Side-chain variants of a minibinder against a glutaredoxin-like protein

The site on this bilaterian glutaredoxin-like protein posed a problem of mixed chemistry: nonpolar side chains lay among acidic and basic ones, spread over helices, strands and loops. A binder that covers such a surface must displace water from polar groups as well as oily ones, and any new hydrogen bond has to be weighed against that cost.

Target sequence: MLTLLPRLLHQTKNHHFLRRCCSQRPLPVLTLFTKDPCPLCDEAKEVLEPYKHKFVLQEVDISLPENSVWHDRYKYDIPVFHLNGQFLMMHRVNTNILEKGLAKAERQTTQ

Starting sequence of the 74-residue helical minibinder: DEDEEFERYKKREDRAAMESLAERYRHRFSPGELRRIRRLLRRLSDDEIEEAMKIFHENYEDAPRGYRRFLRAQ

A model of the two together, with the target as the first chain:
Amino acid sequence: MLTLLPRLLHQTKNHHFLRRCCSQRPLPVLTLFTKDPCPLCDEAKEVLEPYKHKFVLQEVDISLPENSVWHDRYKYDIPVFHLNGQFLMMHRVNTNILEKGLAKAERQTTQ
Amino acid sequence: DEDEEFERYKKREDRAAMESLAERYRHRFSPGELRRIRRLLRRLSDDEIEEAMKIFHENYEDAPRGYRRFLRAQ
């Protein structure tokens, strides 16, 4: 019985520590729908370089079998970008659209 | 109404992407080929640009070959 009480209290304190780590704010996820090769996608990543610290880049290869829905939707439109799961822009990086989207996402995560 | 605005957006971005890509690969063309590509991109309708993008996406491994096929299709 005595050994259970100290472990329960210790678990409670560790829970507080974990909450602090999670509240360190997640960067928004910028999803790039792409395939290999994709010259326009390569150009787009170059344009993104100055912004890399403001998002997590997730690449989705539309040629993979598990991504057939995205292939059917975007095969003639890549590169396509979603920000936090919402359509953002396609065919190229538009830095005005990107900057506005990132600013909007930042306001939503800080609340 | 919003669908029409989105289609106009797509068409503008399609053309801009084709122009940018031709410029990226400009050294892979003769000056004459590049002049023909640029002239064609200026003269094509939005529907023809969309078709050109499909041809290009089908030949992604070699973008210059995609443009040459596109020129031949004209």

All structures and effects on binding were computational judgments drawn from predicted interfaces, and none was measured. Each design carried one mutation of the binder and was compared with the incumbent, the best design up to that point.

E13Y, in helix 1 of the binder, was predicted to weaken binding. The glutamate had rested against target H91 and R92 and formed a salt bridge with the arginine. Tyrosine cannot supply that charge, which may explain the loss, but the mutant complex could not be modelled reliably enough to show its contacts.

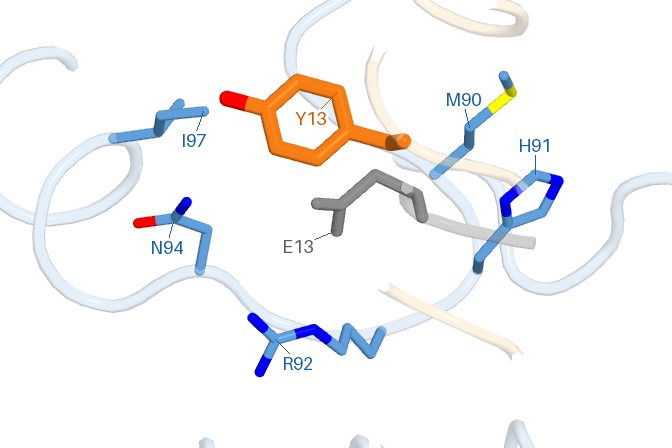
E13Y near target H91, R92 and N94, with the old side chain in gray, the new one in orange and target residues in blue. Here and below, any dashes link polar atoms that lie close in one sampled model; the text goes by what most predictions agree on, which may be fewer bonds.

Binding was evaluated for K10R, also in helix 1, which neither helped nor hurt in the prediction. Like lysine, arginine lay against target M90 and made a backbone hydrogen bond to target H91. It added a salt bridge with target D77, while binder E13 lost its packing against target R92. Lysine was retained.

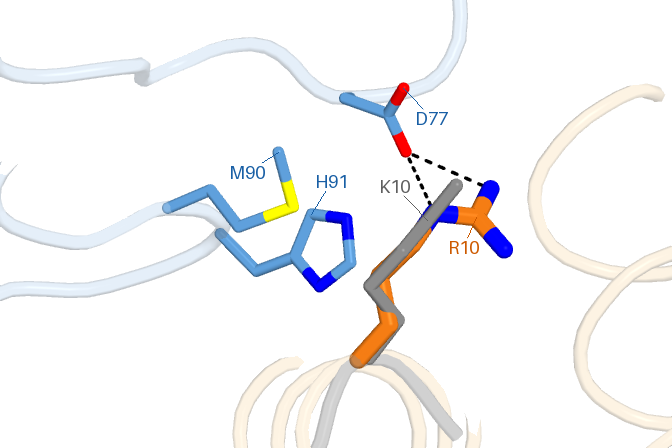
K10R with target D77, M90 and H91.

Against the incumbent, the helix 1 variant D14A was predicted to be a far stronger binder, and it was carried forward. Aspartate had touched target H91 and hydrogen-bonded to it, whereas alanine kept only the packing. Elsewhere, binder E13 gained a hydrogen bond to target N94, and binder Y60 reached target L40. The aspartate's hydrogen bonds may not have repaid the cost of partly burying a carboxylate, and alanine also suits a helix better.

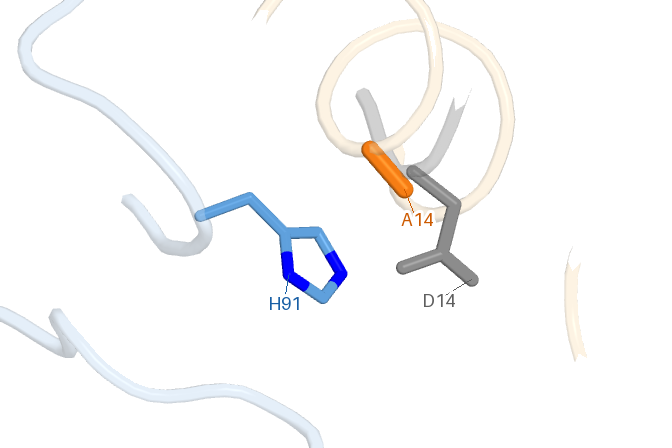
D14A beside target H91.

K10R, repeated on the new A14 background, was expected to leave binding about the same and was not kept. Arginine again preserved the contact with target M90 and paired with target D77. Binder F6 gained contact with target M90, but the hydrogen bond from binder E13 to target N94 was lost, as was the contact of binder M53 with target H91. These changes may have offset one another.

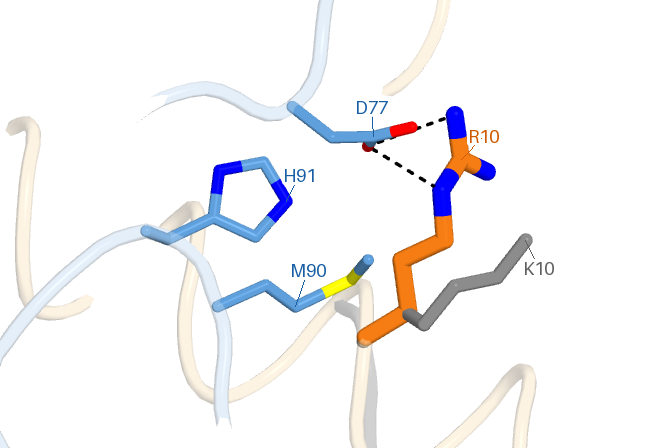
K10R on the A14 background, with target D77, M90 and H91.

Evaluation of L21A, in helix 1, indicated that it hurt predicted binding. Leucine had covered target P39 and L40, a nonpolar patch on a helix, while alanine only grazed target L40 and E43. Binder F56 took the place of binder Y60 against that target leucine. A methyl group was probably too small to cover the patch, and L21 stayed.

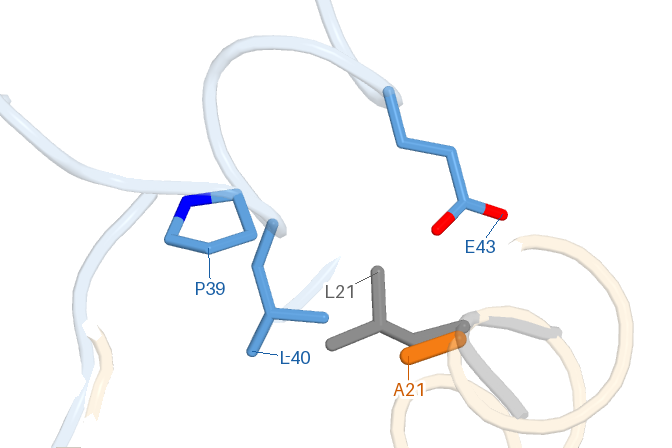
L21A with target P39, L40 and E43.

Relative to the incumbent, Y60D, in a binder loop, was computed to be the stronger binder and replaced it. Tyrosine had spread across target K35, C38, P39, L40 and I78. Aspartate instead formed a salt bridge with target K35 and sat against target P37 and P39, while binder H57 gained a hydrogen bond to the backbone of target I78. A small acid may have suited the nearby lysine while letting the histidine settle into place.

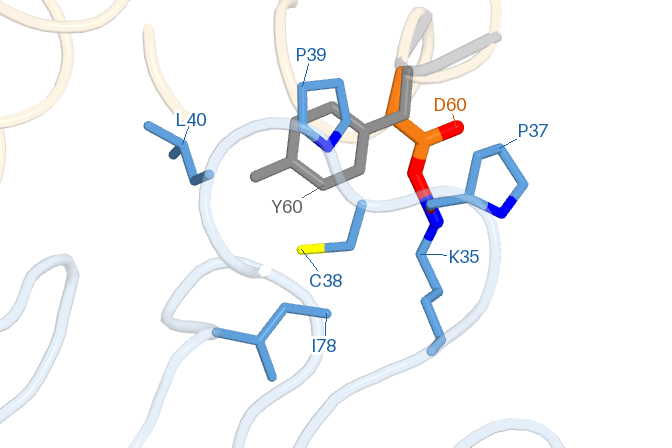
Y60D among target K35, P37, C38, P39, L40 and I78.

D60H, at the same loop position, was predicted to weaken binding. Histidine touched target K35 and P37 but gave up the salt bridge and the contact with target P39. Both rings had now fared worse than aspartate, suggesting a preference for small size, negative charge or both. D60 was kept.

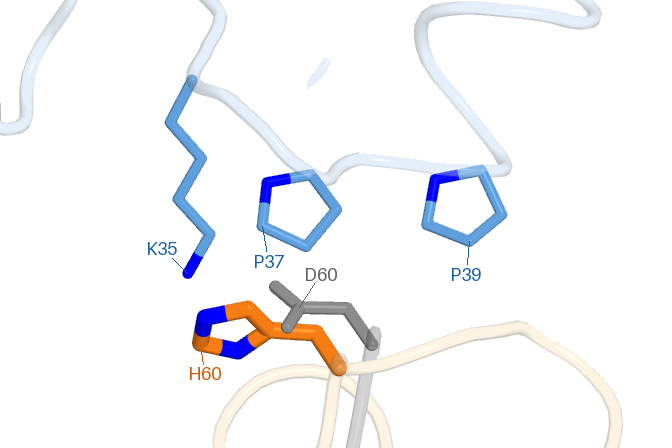
D60H with target K35, P37 and P39.

Binding was next computed for E19F, in helix 1, which made no appreciable difference. Neither glutamate nor phenylalanine held a persistent contact with the target, so the added nonpolar surface presumably had nothing to cover. The incumbent was unchanged.

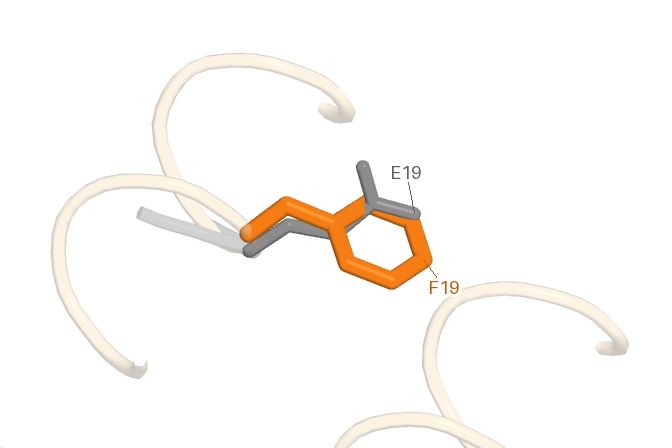
E19F, with no target residue near enough to be drawn.

Compared with the incumbent, the loop variant E61Y was predicted to be a far weaker binder. Glutamate had touched only target P37. Tyrosine contacted target K35, P37, C38, P39, L40 and I78 and hydrogen-bonded to the backbone of that isoleucine, and binder Y25 reached target P39. However, binder H57 lost its own bond to the target I78 backbone, and binder A63 left target P39. The ring seemed to have won its contacts by displacing a better arrangement, and it was rejected.

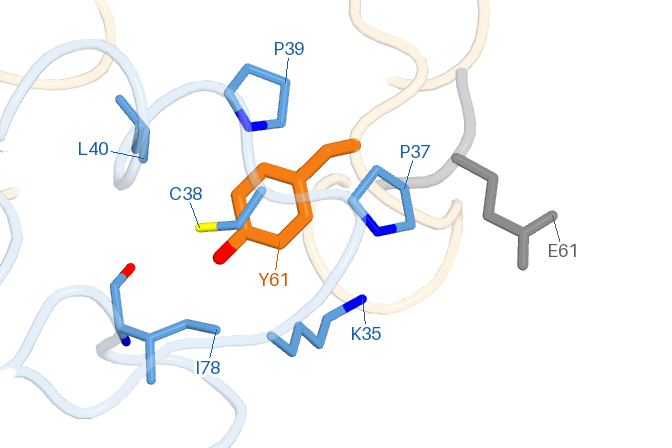
E61Y, with the old binder laid onto the new pose, among target K35, P37, C38, P39, L40 and I78.

H57E, in helix 3, was expected to weaken binding greatly and was discarded. Histidine had nestled against target Y76 and I78 and hydrogen-bonded to the backbone of both. Glutamate exchanged all of this for a salt bridge with target K35. An ion pair was apparently a poor substitute for a close fit to this target loop.

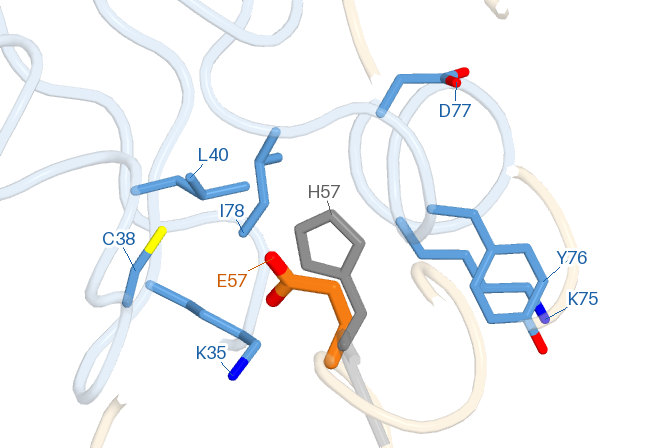
H57E with target K35, Y76, I78 and their neighbours.

Binding was evaluated for A14R, which neither raised nor lowered the predicted affinity, so alanine stayed. Both residues leaned on target H91. Binder H57 gained a backbone hydrogen bond to target K35, while binder D60 lost its salt bridge to that lysine, which hinted that the bridge was replaceable. Tolerance of arginine suggested that the earlier difficulty with aspartate at position 14 lay in its charge or weak helix preference rather than its size.

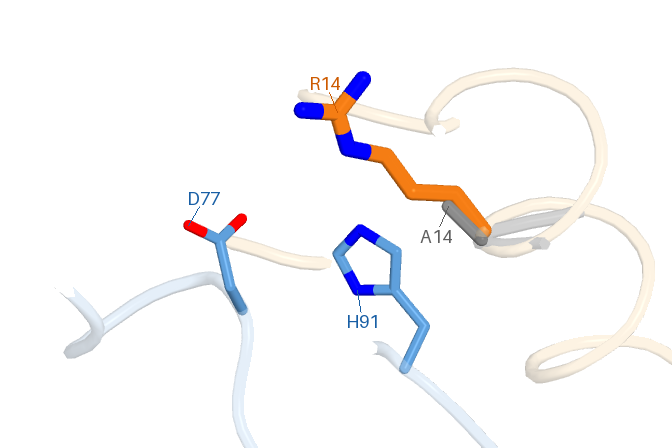
A14R with target D77 and H91.

Versus the incumbent, E61K was modelled as an about equally good binder and was not adopted. Lysine touched target P37 just as glutamate had. The sign of the charge therefore seemed unimportant at this loop position, where both flexible side chains fared much better than tyrosine.

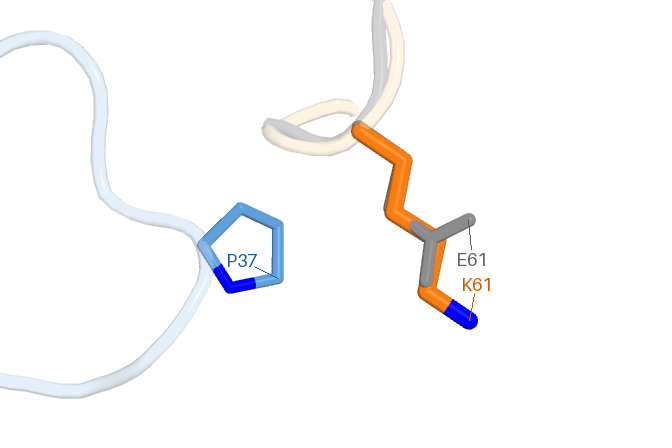
E61K beside target P37.

A16D, in helix 1, was predicted to leave binding essentially unchanged. Aspartate kept alanine's contact with target R92 and added a salt bridge to it, and binder E13 also came to rest against that arginine. Because E13 already offered it a counter-charge, a second acid may have had little to add. Alanine was retained.

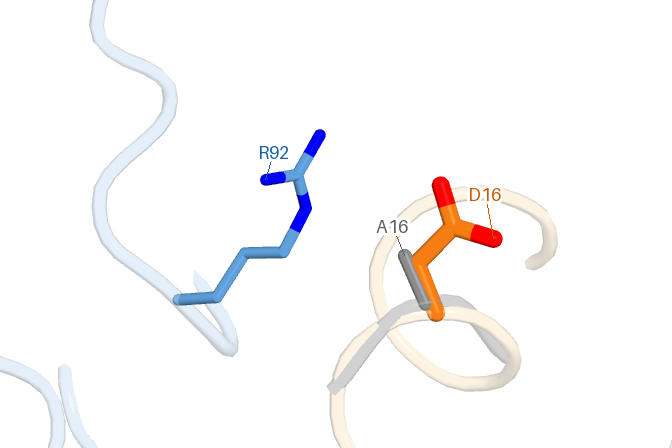
A16D beside target R92.

Binding was evaluated again for E13Y, now alongside A14 and D60, and the predicted loss was large. In the incumbent, glutamate touched target H91, formed a salt bridge with target R92 and hydrogen-bonded to target N94. The tyrosine variant once more gave no trustworthy model of the complex, so disruption of this polar network remained an inference. E13 stayed.

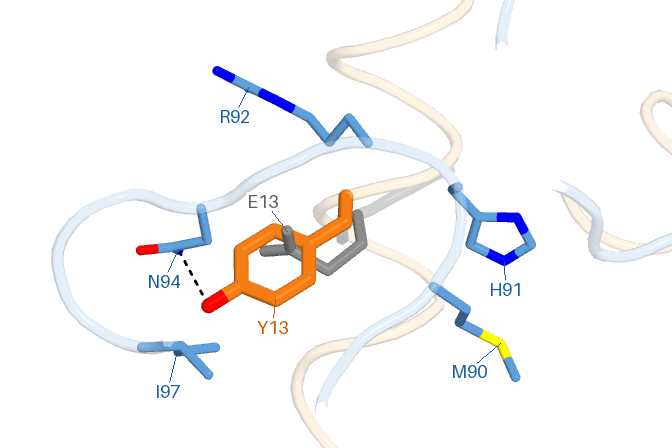
E13Y on the A14/D60 background, near target H91, R92 and N94.

Against the incumbent, H57L was computed to be the weaker binder and was set aside. Leucine preserved the packing against target Y76 and I78 but lost the hydrogen bonds to their backbone. It made a backbone hydrogen bond to target K35, and binder E13 gained packing against target R92. The penalty was milder than for H57E, suggesting that the histidine's packing and its hydrogen bonding both contributed.

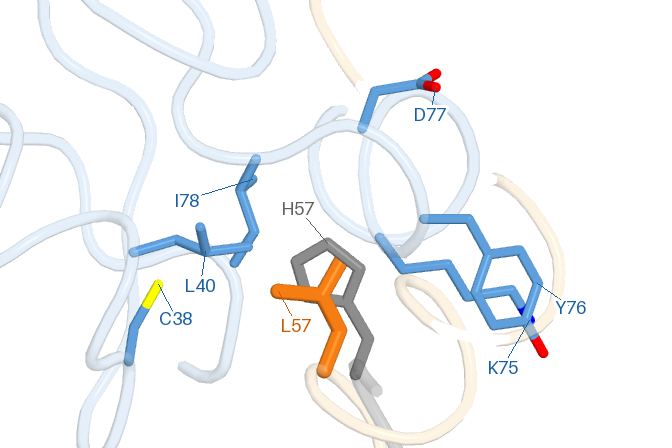
H57L with target Y76, I78 and their neighbours.

A16N was expected to leave binding about where it was. Asparagine lay against target R92 as alanine had, and binder E13 again picked up packing on that arginine. With alanine, aspartate and asparagine faring alike, position 16 appeared tolerant of small residues, and the incumbent stood.

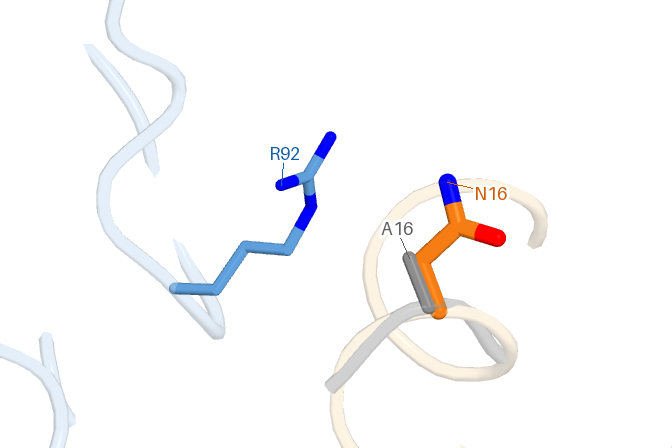
A16N beside target R92.

Binding was evaluated for F70I, in helix 4, which helped in the prediction and was carried forward. Neither phenylalanine nor isoleucine made lasting contact with the target, and the only contact gained was between binder L21 and target E43. A shift in the binder's own packing was possible, but the contacts did not explain the result.

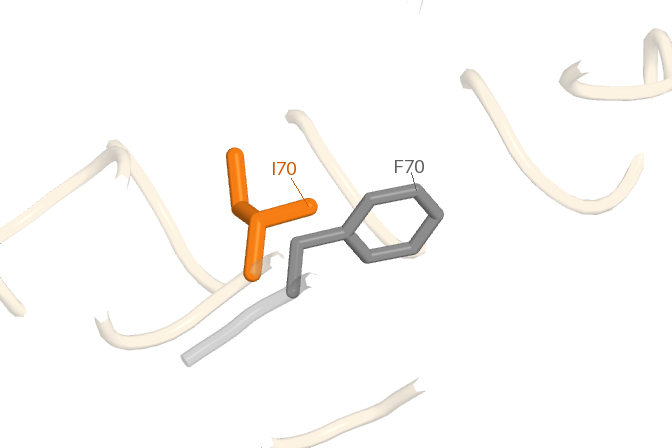
F70I, with no target residue within drawing range.

The best design overall was D14A/Y60D/F70I, which had a confidently modelled interface and was predicted to bind far better than the starting design.

Final sequence: DEDEEFERYKKREARAAMESLAERYRHRFSPGELRRIRRLLRRLSDDEIEEAMKIFHENDEDAPRGYRRILRAQ

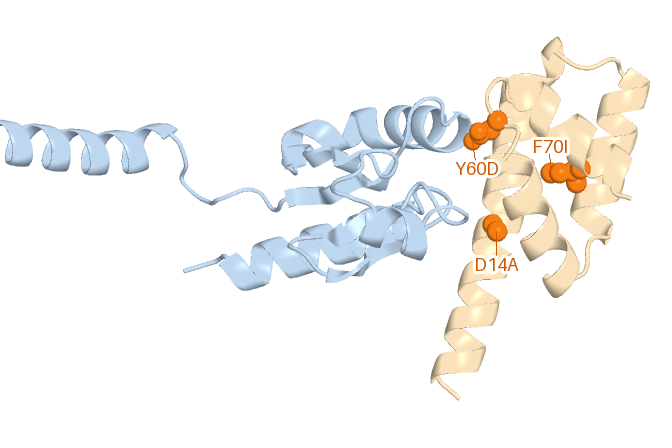
The whole final complex, with the target in pale blue, the binder in pale orange and the side chains of D14A/Y60D/F70I as orange spheres.

Taken together, the predictions favored a binder that engaged three parts of the target. Glutamate at binder position 13 met the target loop bearing H91, R92 and N94. Leucine at 21 supplied nonpolar bulk over target P39 and L40. Histidine at 57 both fitted against target Y76 and I78 and bonded to their backbone, with a small acid favored nearby at 60, beside target K35. The predictions also preferred alanine or arginine to aspartate at 14 and, for unclear reasons, isoleucine to phenylalanine at 70. In the final model, binder F6 and Y9 covered target F87, binder S20 hydrogen-bonded to target E43, and binder R24 paired with target E43 and E46, although none of these positions was varied.

The predictions disfavored tyrosine at binder positions 13 and 61, either tested ring at 60, shortening of L21 to alanine, and replacement of H57 by an acid or a purely nonpolar residue. Extra salt bridges from positions 10 and 16 brought no computed benefit, nor did a charge reversal at 61 or a phenylalanine at 19. In general, they favored keeping the fit to the target's loops and its nonpolar patch over simply adding contacts.